Scientist: The binder covers a surface made mostly of beta strands, where hydrophobic patches lie among acidic and basic side chains. The target is a putative beta-lactamase-inhibitor-like PepSY-like domain-containing protein.

Target sequence: MKNVLLLFVFLCSGYLMAQEGIAMKEVVTPPEVVRFAFEKQYPNKTAVWAMEYVGDDNDEMRYEAKFNLTTKTKALSVYDNLGNLKATETQIPLSQLPPKAQAYLKQNYPAKAIREIAIVVDDKNKTTYEVGIEKKTKFYDVVFDKNGGFDVIIQKD

Starting design, a three-helix minibinder of 67 residues: MDYFEIFRNSAGVSGLEARSKMKRRQAILQKAEASGQPLSPEDEAELERLAAFFERYRRRRARRRAQ

Folding the sequences together gives this model.
């Protein structure tokens, strides 16, 4: 019981944010099994780690490894607390989107609204494309299927 | 250069979950529209849970941006 109280205090993001301000606000130390899974998949890459809870009851832990795949390409990989890979996301240029998705974006958004483009592969090897759109200080995630067909749009804030 | 701003628009930890839940919401609404019938109590309860999920999702993302 005492360790549970200390764990809650340690995992409370308020301590990290209050201590470090902006510079350290998403840094956590992942479990060894998660760190080993990342290092096996991405030898010689250095990640900045973040943690969130997900699931209907907000009780499933997820660890994000944010890293540079190349000097120009950012990526992240997502693990559960047992080190199982749940998804990868890799930044790609607009030209690597399927043509159908490129046409959709050209029709619906000015080029300057497009902030980020990524390919996402989940743990069932399903591919989607996700495009970050910023409009009037709000952020949206426009999701395309593997063929570039529009799937959903999600307001992220 | 803000690494946190760049990952702000990505799938992230909860992005795959948000996609799945939005598709579920759309499927429920499309079923009701196609049938022309009122939502079942089970579907109404699920829509309420989905609305709560997206409210939490947006609040979490907004807090990360404000920092």
């Amino acid at each position: 019981m005492k360790n549970v109280l200390l764990l809650f205090v340690f995992l409370c993001s308020g301590y990290l944010m209050a201590q470090e301000g902006i510079a350290m606000k998403e840094v956590v130390t992942p479990p060894e099994v998660v760190r080993f899974a990342f290092e096996k998949q991405y030898p010689n890459k250095t990640a900045v780690w973040a943690m969130e809870y997900v699931g209907d009851d907000n009780d499933e832990m997820r660890y994000e490894a944010k890293f540079n795949l190349t000097t120009k390409t950012k990526a992240l990989s997502v693990y559960d607390n047992l080190g199982n890979l749940k998804a990868t996301e890799t930044q790609i240029p607009l030209s690597q989107l399927p043509p159908k998705a490129q046409a959709y974006l050209k029709q619906n958004y000015p080029a300057k609204a497009i902030r980020e483009i990524a390919i996402v592969v989940d743990d069932k090897n399903k591919t989607t494309y996700e495009v970050g759109i910023e409009k009037k200080t709000k952020f949206y995630d426009v999701v395309f299927d593997k063929n570039g067909g529009f799937d959903v749009i999600i307001q992220k804030d | 250069m803000d690494y946190f701003e760049i990952f702000r628009n990505s799938a992230g930890v909860s992005g795959l979950e948000a996609r799945s839940k939005m598709k579920r919401r759309q499927a429920i609404l499309q079923k009701a529209e196609a049938s022309g019938q009122p939502l079942s109590p089970e579907d109404e309860a699920e829509l309420e849970r989905l609305a709560a999920f997206f409210e939490r999702y947006r609040r979490r993302r907004a807090r990360r941006r404000a920092q």

What kind of evidence describes this pair?

Colleague: All the structures and outcomes here are computed predictions, and none comes from a laboratory measurement.

Scientist: The first candidate changes the binder with Ser10Trp+Ala11Arg+Arg19Thr. What happens?

Colleague: In the binder's first loop, Ser10 only grazes the target, while the Ala11 backbone hydrogen-bonds to target Glu89. Arg19, on helix 2, rests against target Val143, near the similarly charged Lys126. The candidate scores above the start and becomes the best design so far. In a shifted pose, Trp10 lies against target Lys74, Ala75, Leu76 and Glu89, and Arg11 forms salt bridges with target Glu130 and Asp141. Thr19 makes little contact. Added packing, charge pairing and relief of repulsion may all contribute, but their effects cannot be separated.

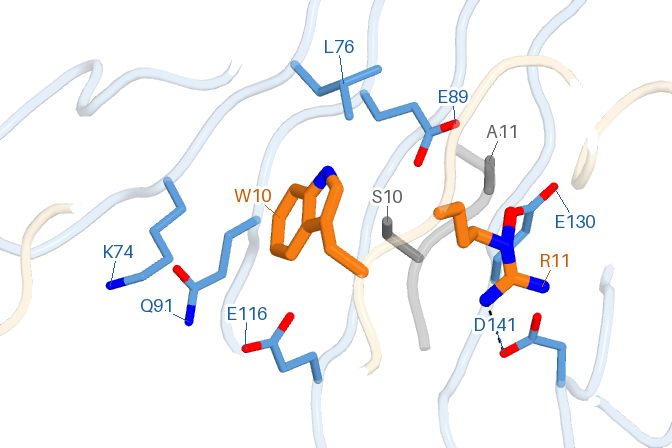
Ala11Arg and Ser10Trp are shown near target Lys74, Leu76, Glu89, Glu130 and Asp141, with old side chains gray, new ones orange and target residues blue. Dashes in these pictures mark polar contacts in a single prediction; the discussion ignores those that don't recur across predictions.

Scientist: What does Lys23Arg do on that background?

Colleague: Lys23, on helix 2, touches target Asp151 and forms a salt bridge with it. The mutation is predicted to improve binding and is carried forward. Arginine keeps the same bridge. Its broader charged group may suit the carboxylate better, though no new partner explains the gain.

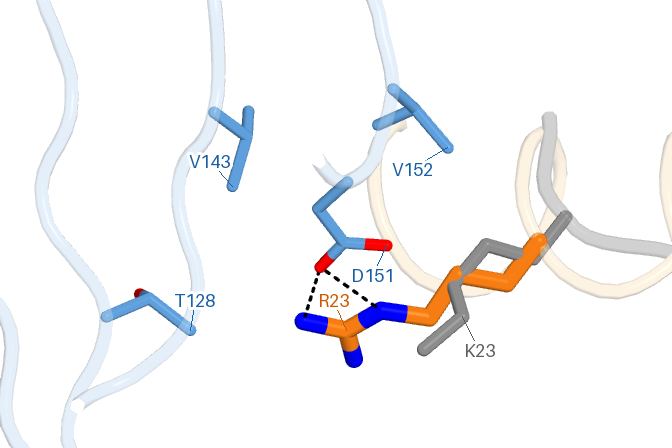
Lys23Arg is shown with target Thr128, Val143, Asp151 and Val152.

Scientist: And the opposite exchange, Arg63Lys?

Colleague: Arg63, on helix 3, leans on target Ala23. The change is predicted to be harmless but brings no gain, so arginine stays. Lysine finds no stable partner, and binder Thr19 loses touch with target Val143, suggesting that neither contact matters much here.

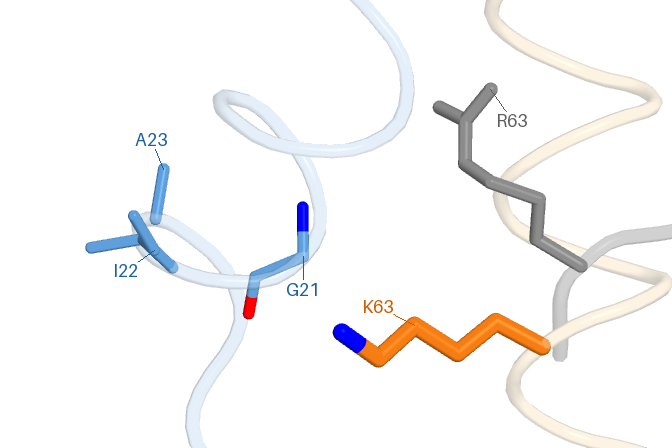
Arg63Lys appears beside target Gly21, Ile22 and Ala23.

Scientist: How does Glu17Gly fare?

Colleague: Glu17, on helix 2, sits against target Val54 and hydrogen-bonds to the backbone of Gly55, although the negative Asp56 is close. This candidate scores far below the best design so far and is dropped. It has no reliably predicted position on the target. Glycine probably both removes an anchor and loosens the helix.

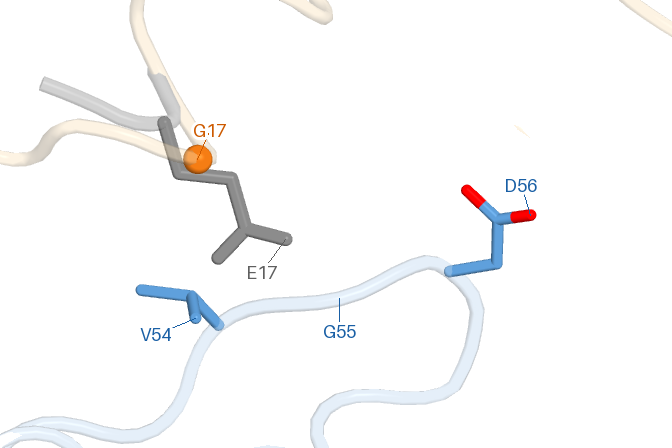
Glu17Gly is drawn with target Val54, Gly55 and Asp56.

Scientist: What about Leu16Pro, next door?

Colleague: Leu16 touches target Ala87 and Val120. The candidate scores about level with the best design so far, so leucine remains. Proline keeps only the Ala87 contact, and the pose moves, trading several contacts elsewhere for others, including a salt bridge from binder Glu17 to target Arg62. These changes may cancel out, and proline is often tolerated near the start of a helix.

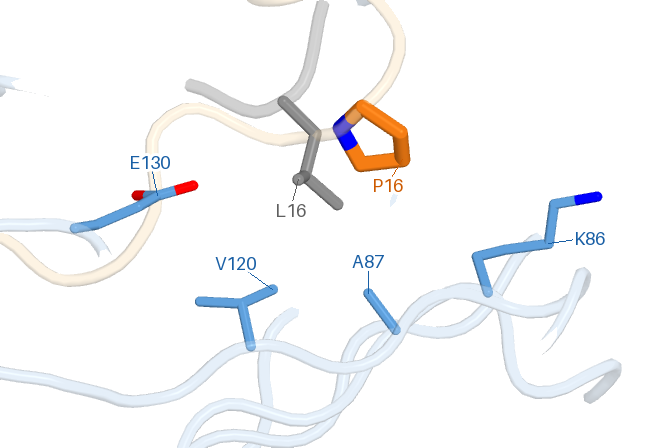
Leu16Pro is shown among target Lys86, Ala87, Val120 and Glu130.

Scientist: What comes of Tyr3Trp+Leu16Val+Met22Trp?

Colleague: Tyr3, on helix 1, contacts target Val48, Phe67 and Asn68 and hydrogen-bonds to the Lys66 backbone. Leu16 meets target Ala87 and Val120, and Met22 covers target Val152 and Ile154. The combination is predicted to be very harmful and is discarded. No trustworthy pose emerges. The tryptophans may be too bulky, and valine is a poor helix former, but no single mutation can be blamed.

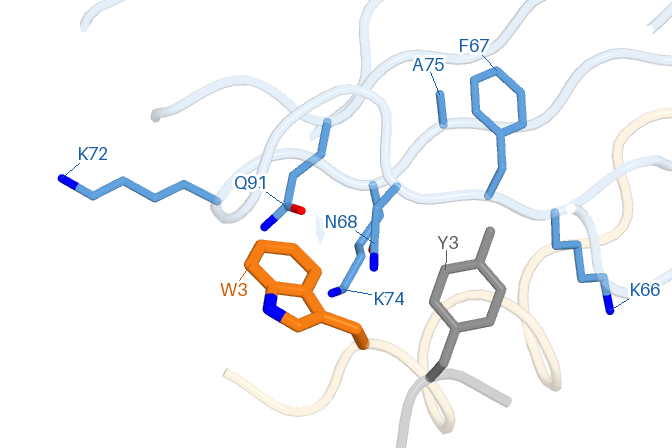
Tyr3Trp, overlaid on the earlier design's pose, is shown near target Lys66, Phe67, Asn68 and Lys74.

Scientist: And Gly12Tyr, back in the loop?

Colleague: Gly12 lightly brushes target Glu64, Leu76 and Glu89. Tyrosine is predicted to impair binding, so glycine stays. The ring reaches target Lys156, but the binder shifts and its Arg11 loses the salt bridges to target Glu130 and Asp141. The loop seems to lack room for a large side chain here.

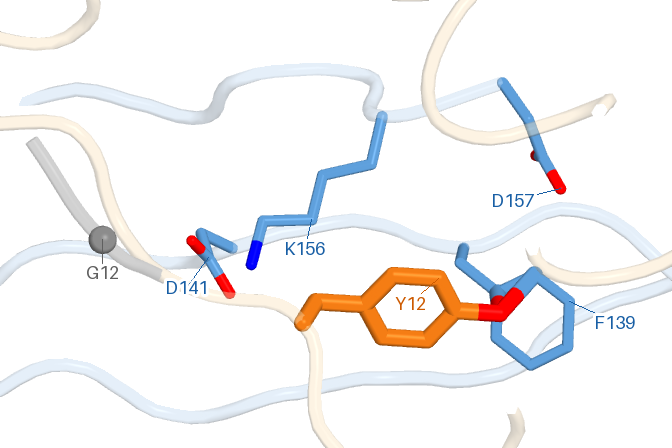
Gly12Tyr is shown with target Phe139, Asp141, Lys156 and Asp157, with the old binder overlaid on the new pose.

Scientist: What is the prediction for Val13Ala?

Colleague: Val13 begins helix 2, touching target Val54, Arg62 and Val78, with a backbone hydrogen bond to Glu64. The mutation is predicted to be helpful and joins the best design so far. Alanine retains the Arg62 and Glu64 contacts and adds a backbone hydrogen bond to target Glu52. A smaller side chain may let the exposed amides at the helix's start approach these acids more closely.

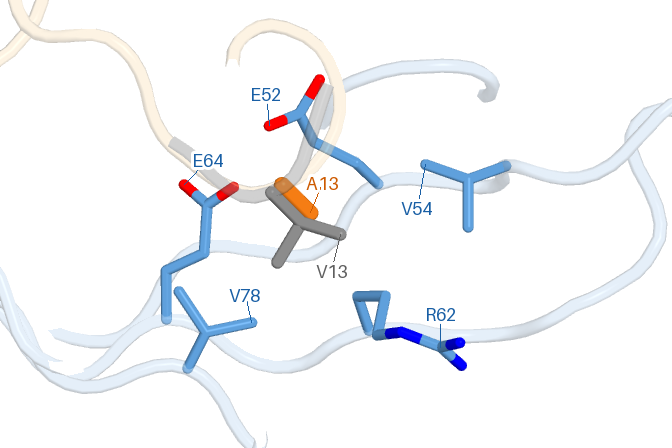
Val13Ala appears with target Glu52, Val54, Arg62, Glu64 and Val78.

Scientist: Where does Ile6Lys land?

Colleague: Ile6, on helix 1, rests on target Lys74. The candidate scores about the same as the best design so far and is not kept. Lysine hardly reaches Lys74, and binder Phe54 loses contact with target Ile154, so these contacts appear dispensable.

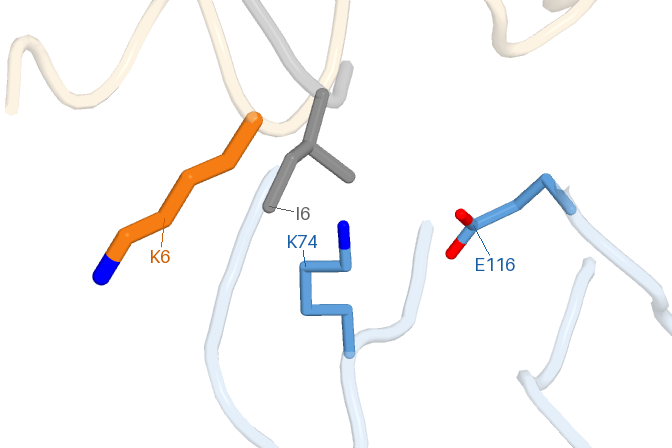
Ile6Lys is drawn beside target Lys74 and Glu116.

Scientist: How about Tyr57Glu, on helix 3?

Colleague: Tyr57 lies against target Ile154 and Lys156. Its replacement is predicted to be harmful and is rejected. Glutamate makes no lasting contact, despite the nearby lysine. The pose also shifts, drawing binder Tyr3 and Phe7 off target Lys74. The ring's packing probably helps seat the whole binder in a way that a negative charge does not.

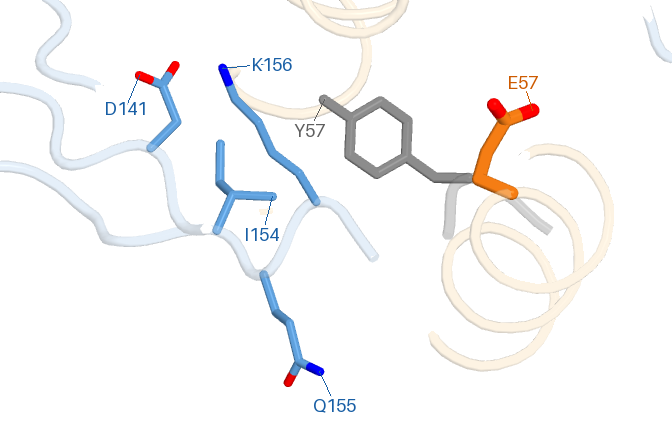
Tyr57Glu is shown near target Asp141, Ile154, Gln155 and Lys156.

Scientist: Position 19 changes again with Thr19Tyr. What follows?

Colleague: Thr19 touches just target Val143. This candidate scores above the best design so far and replaces it. Tyrosine spreads across target Thr128, Val143, Asp151, Val152 and Ile154, and hydrogen-bonds to Lys126 and Asp151. A ring tipped with a hydroxyl likely suits this hydrophobic patch and its charged rim, without the original arginine's positive charge beside Lys126.

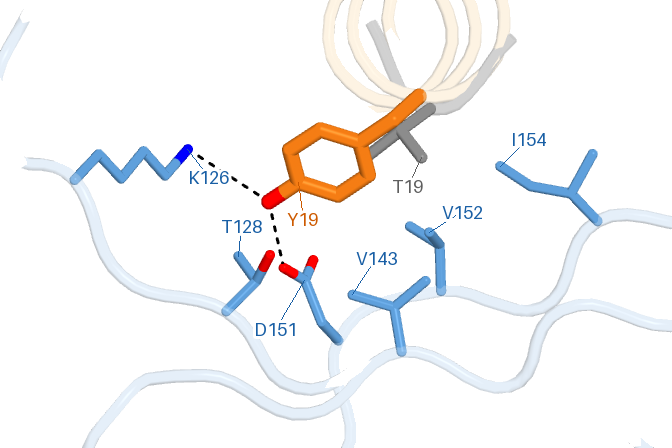
Thr19Tyr appears among target Lys126, Thr128, Val143, Asp151, Val152 and Ile154.

Scientist: What does Leu16Trp do?

Colleague: Leu16 now contacts target Val78 and Ala87. Tryptophan is predicted to impair binding, and leucine is retained. The ring touches target Ala87, Val120, Val121 and Asp122, while binder Phe7 loses contact with target Ala75 and Leu76. Since the compact proline is tolerated, the likely trouble is extra bulk that disturbs packing elsewhere.

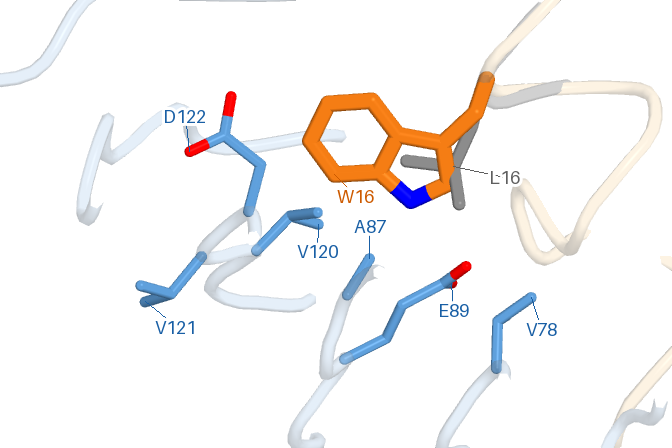
Leu16Trp is drawn with target Val78, Ala87, Val120, Val121 and Asp122.

Scientist: And Glu17Ile+Arg58Ser+Arg65Glu?

Colleague: Glu17 still holds target Val54 and the Gly55 backbone. On helix 3, Arg58 lies along target Gln155, Lys156 and Asp157, while Arg65 touches target Phe139 and forms a salt bridge with Asp157. The candidate scores far below the best design so far and is set aside. Its placement is too uncertain to read contacts from. Isoleucine cannot make glutamate's side-chain hydrogen bond, serine is short, and Glu65 could repel target Asp157, so any of them might contribute.

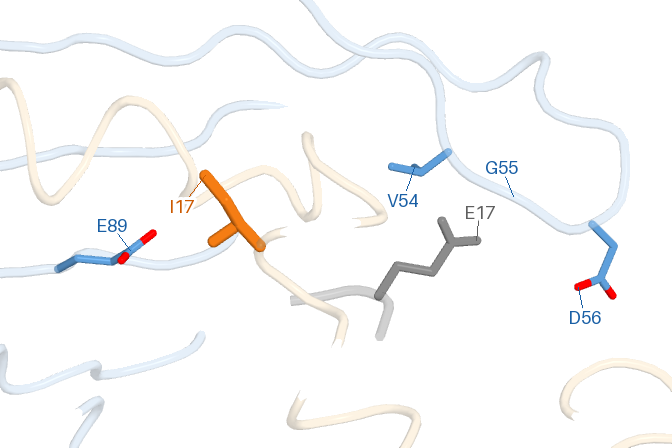
Glu17Ile, superimposed on the earlier design's pose, is shown with target Val54, Gly55, Asp56 and Glu89.

Scientist: What happens with Ala18Tyr?

Colleague: Ala18, on helix 2, only skims target Ile154. The mutation is predicted to impair binding severely, so alanine stays. No dependable arrangement of the complex is predicted, leaving the cause uncertain. Possibly the ring has no room, as light contact need not mean empty space.

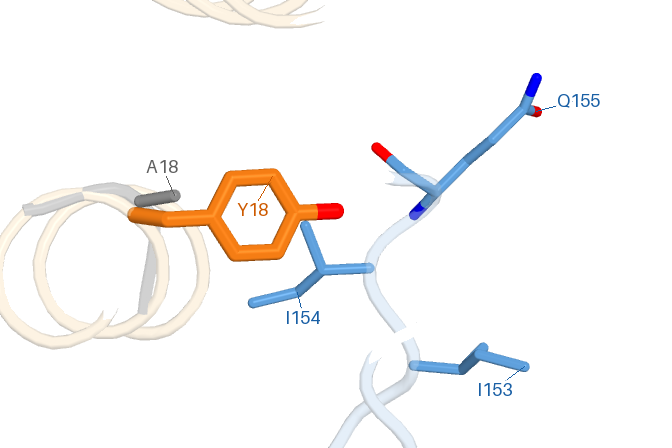
Ala18Tyr, placed on the earlier design's pose, appears beside target Ile153, Ile154 and Gln155.

Scientist: How does Arg11Ile compare?

Colleague: Arg11 forms a salt bridge with target Asp141 and hydrogen-bonds to Thr128, while its backbone bonds to target Glu89 and Glu130. The candidate scores below the best design so far and is not adopted. Isoleucine keeps the backbone bond to Glu89 and touches target Glu89, Val120 and Glu130, but loses the other polar links. Hydrophobic contact seems a poor substitute for positive charge in this acidic patch.

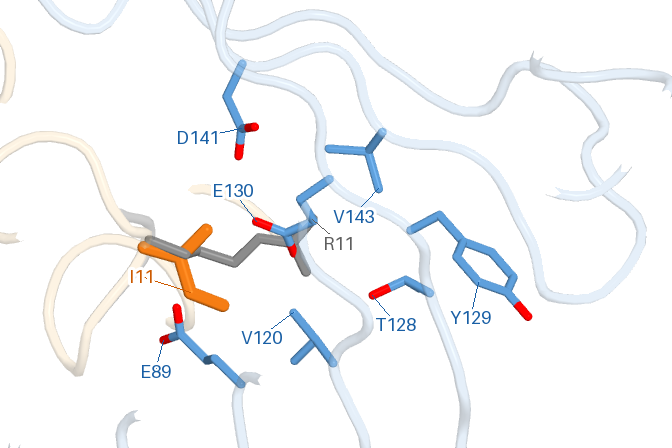
Arg11Ile is shown with target Glu89, Val120, Thr128, Glu130 and Asp141.

Scientist: And Tyr3Met?

Colleague: Tyr3 now rests against target Val48 and Lys74 and hydrogen-bonds to Asn68. Methionine is predicted to be harmless, with no advantage, so tyrosine remains. The new side chain touches target Val48 and Phe67, suggesting that flexible hydrophobic packing can stand in for the ring and its hydrogen bond.

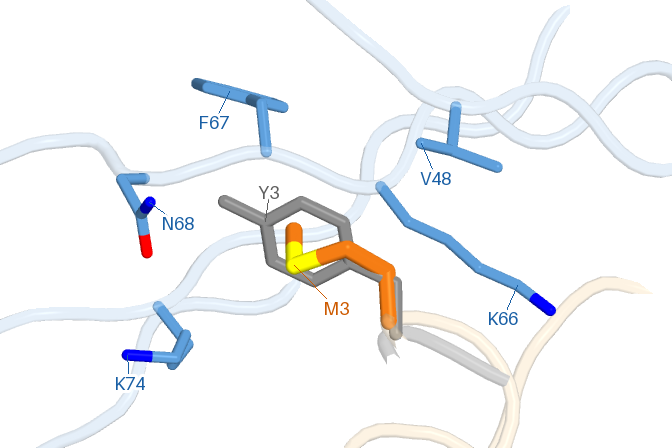
Tyr3Met is drawn near target Val48, Lys66, Phe67, Asn68 and Lys74.

Scientist: Which design is best overall?

Colleague: The one carrying Ser10Trp+Ala11Arg+Val13Ala+Arg19Tyr+Lys23Arg relative to the start. It scores far above the starting design, and its interface is predicted with confidence.

Its sequence is: MDYFEIFRNWRGASGLEAYSKMRRRQAILQKAEASGQPLSPEDEAELERLAAFFERYRRRRARRRAQ

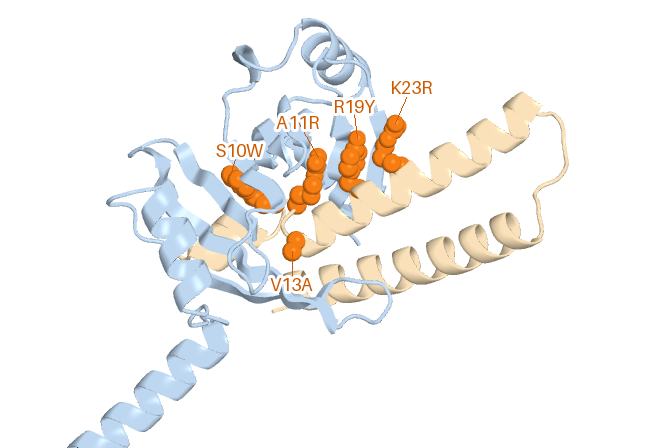
The whole final complex is shown with the target pale blue, the binder pale orange and side chains that differ from the start as orange spheres.

Scientist: So what does this target want from a binder?

Colleague: The predictions favor a binder loop with Arg11 facing target Glu130 and Asp141, followed by the small Gly12 and Ala13. Trp10 covers the strand around target Leu76, although its own contribution is never isolated. On helix 2, they favor Glu17 bonding to the target's Gly55 backbone, Tyr19 spanning the patch around target Val143, and Arg23 paired with target Asp151. On helix 3, they favor the Tyr57 ring against target Lys156. Binder Met22, Arg58 and Arg65 also line the interface, but change only in combinations, so their individual importance is uncertain.

Binder positions 3, 6, 16 and 63 tolerate some substitution. The predictions disfavor large aromatic side chains at 12, 16 and 18, glycine at 17, isoleucine at 11 and glutamate at 57. Added bulk seems to pay where it matches the local chemistry and leaves the rest of the binder well seated.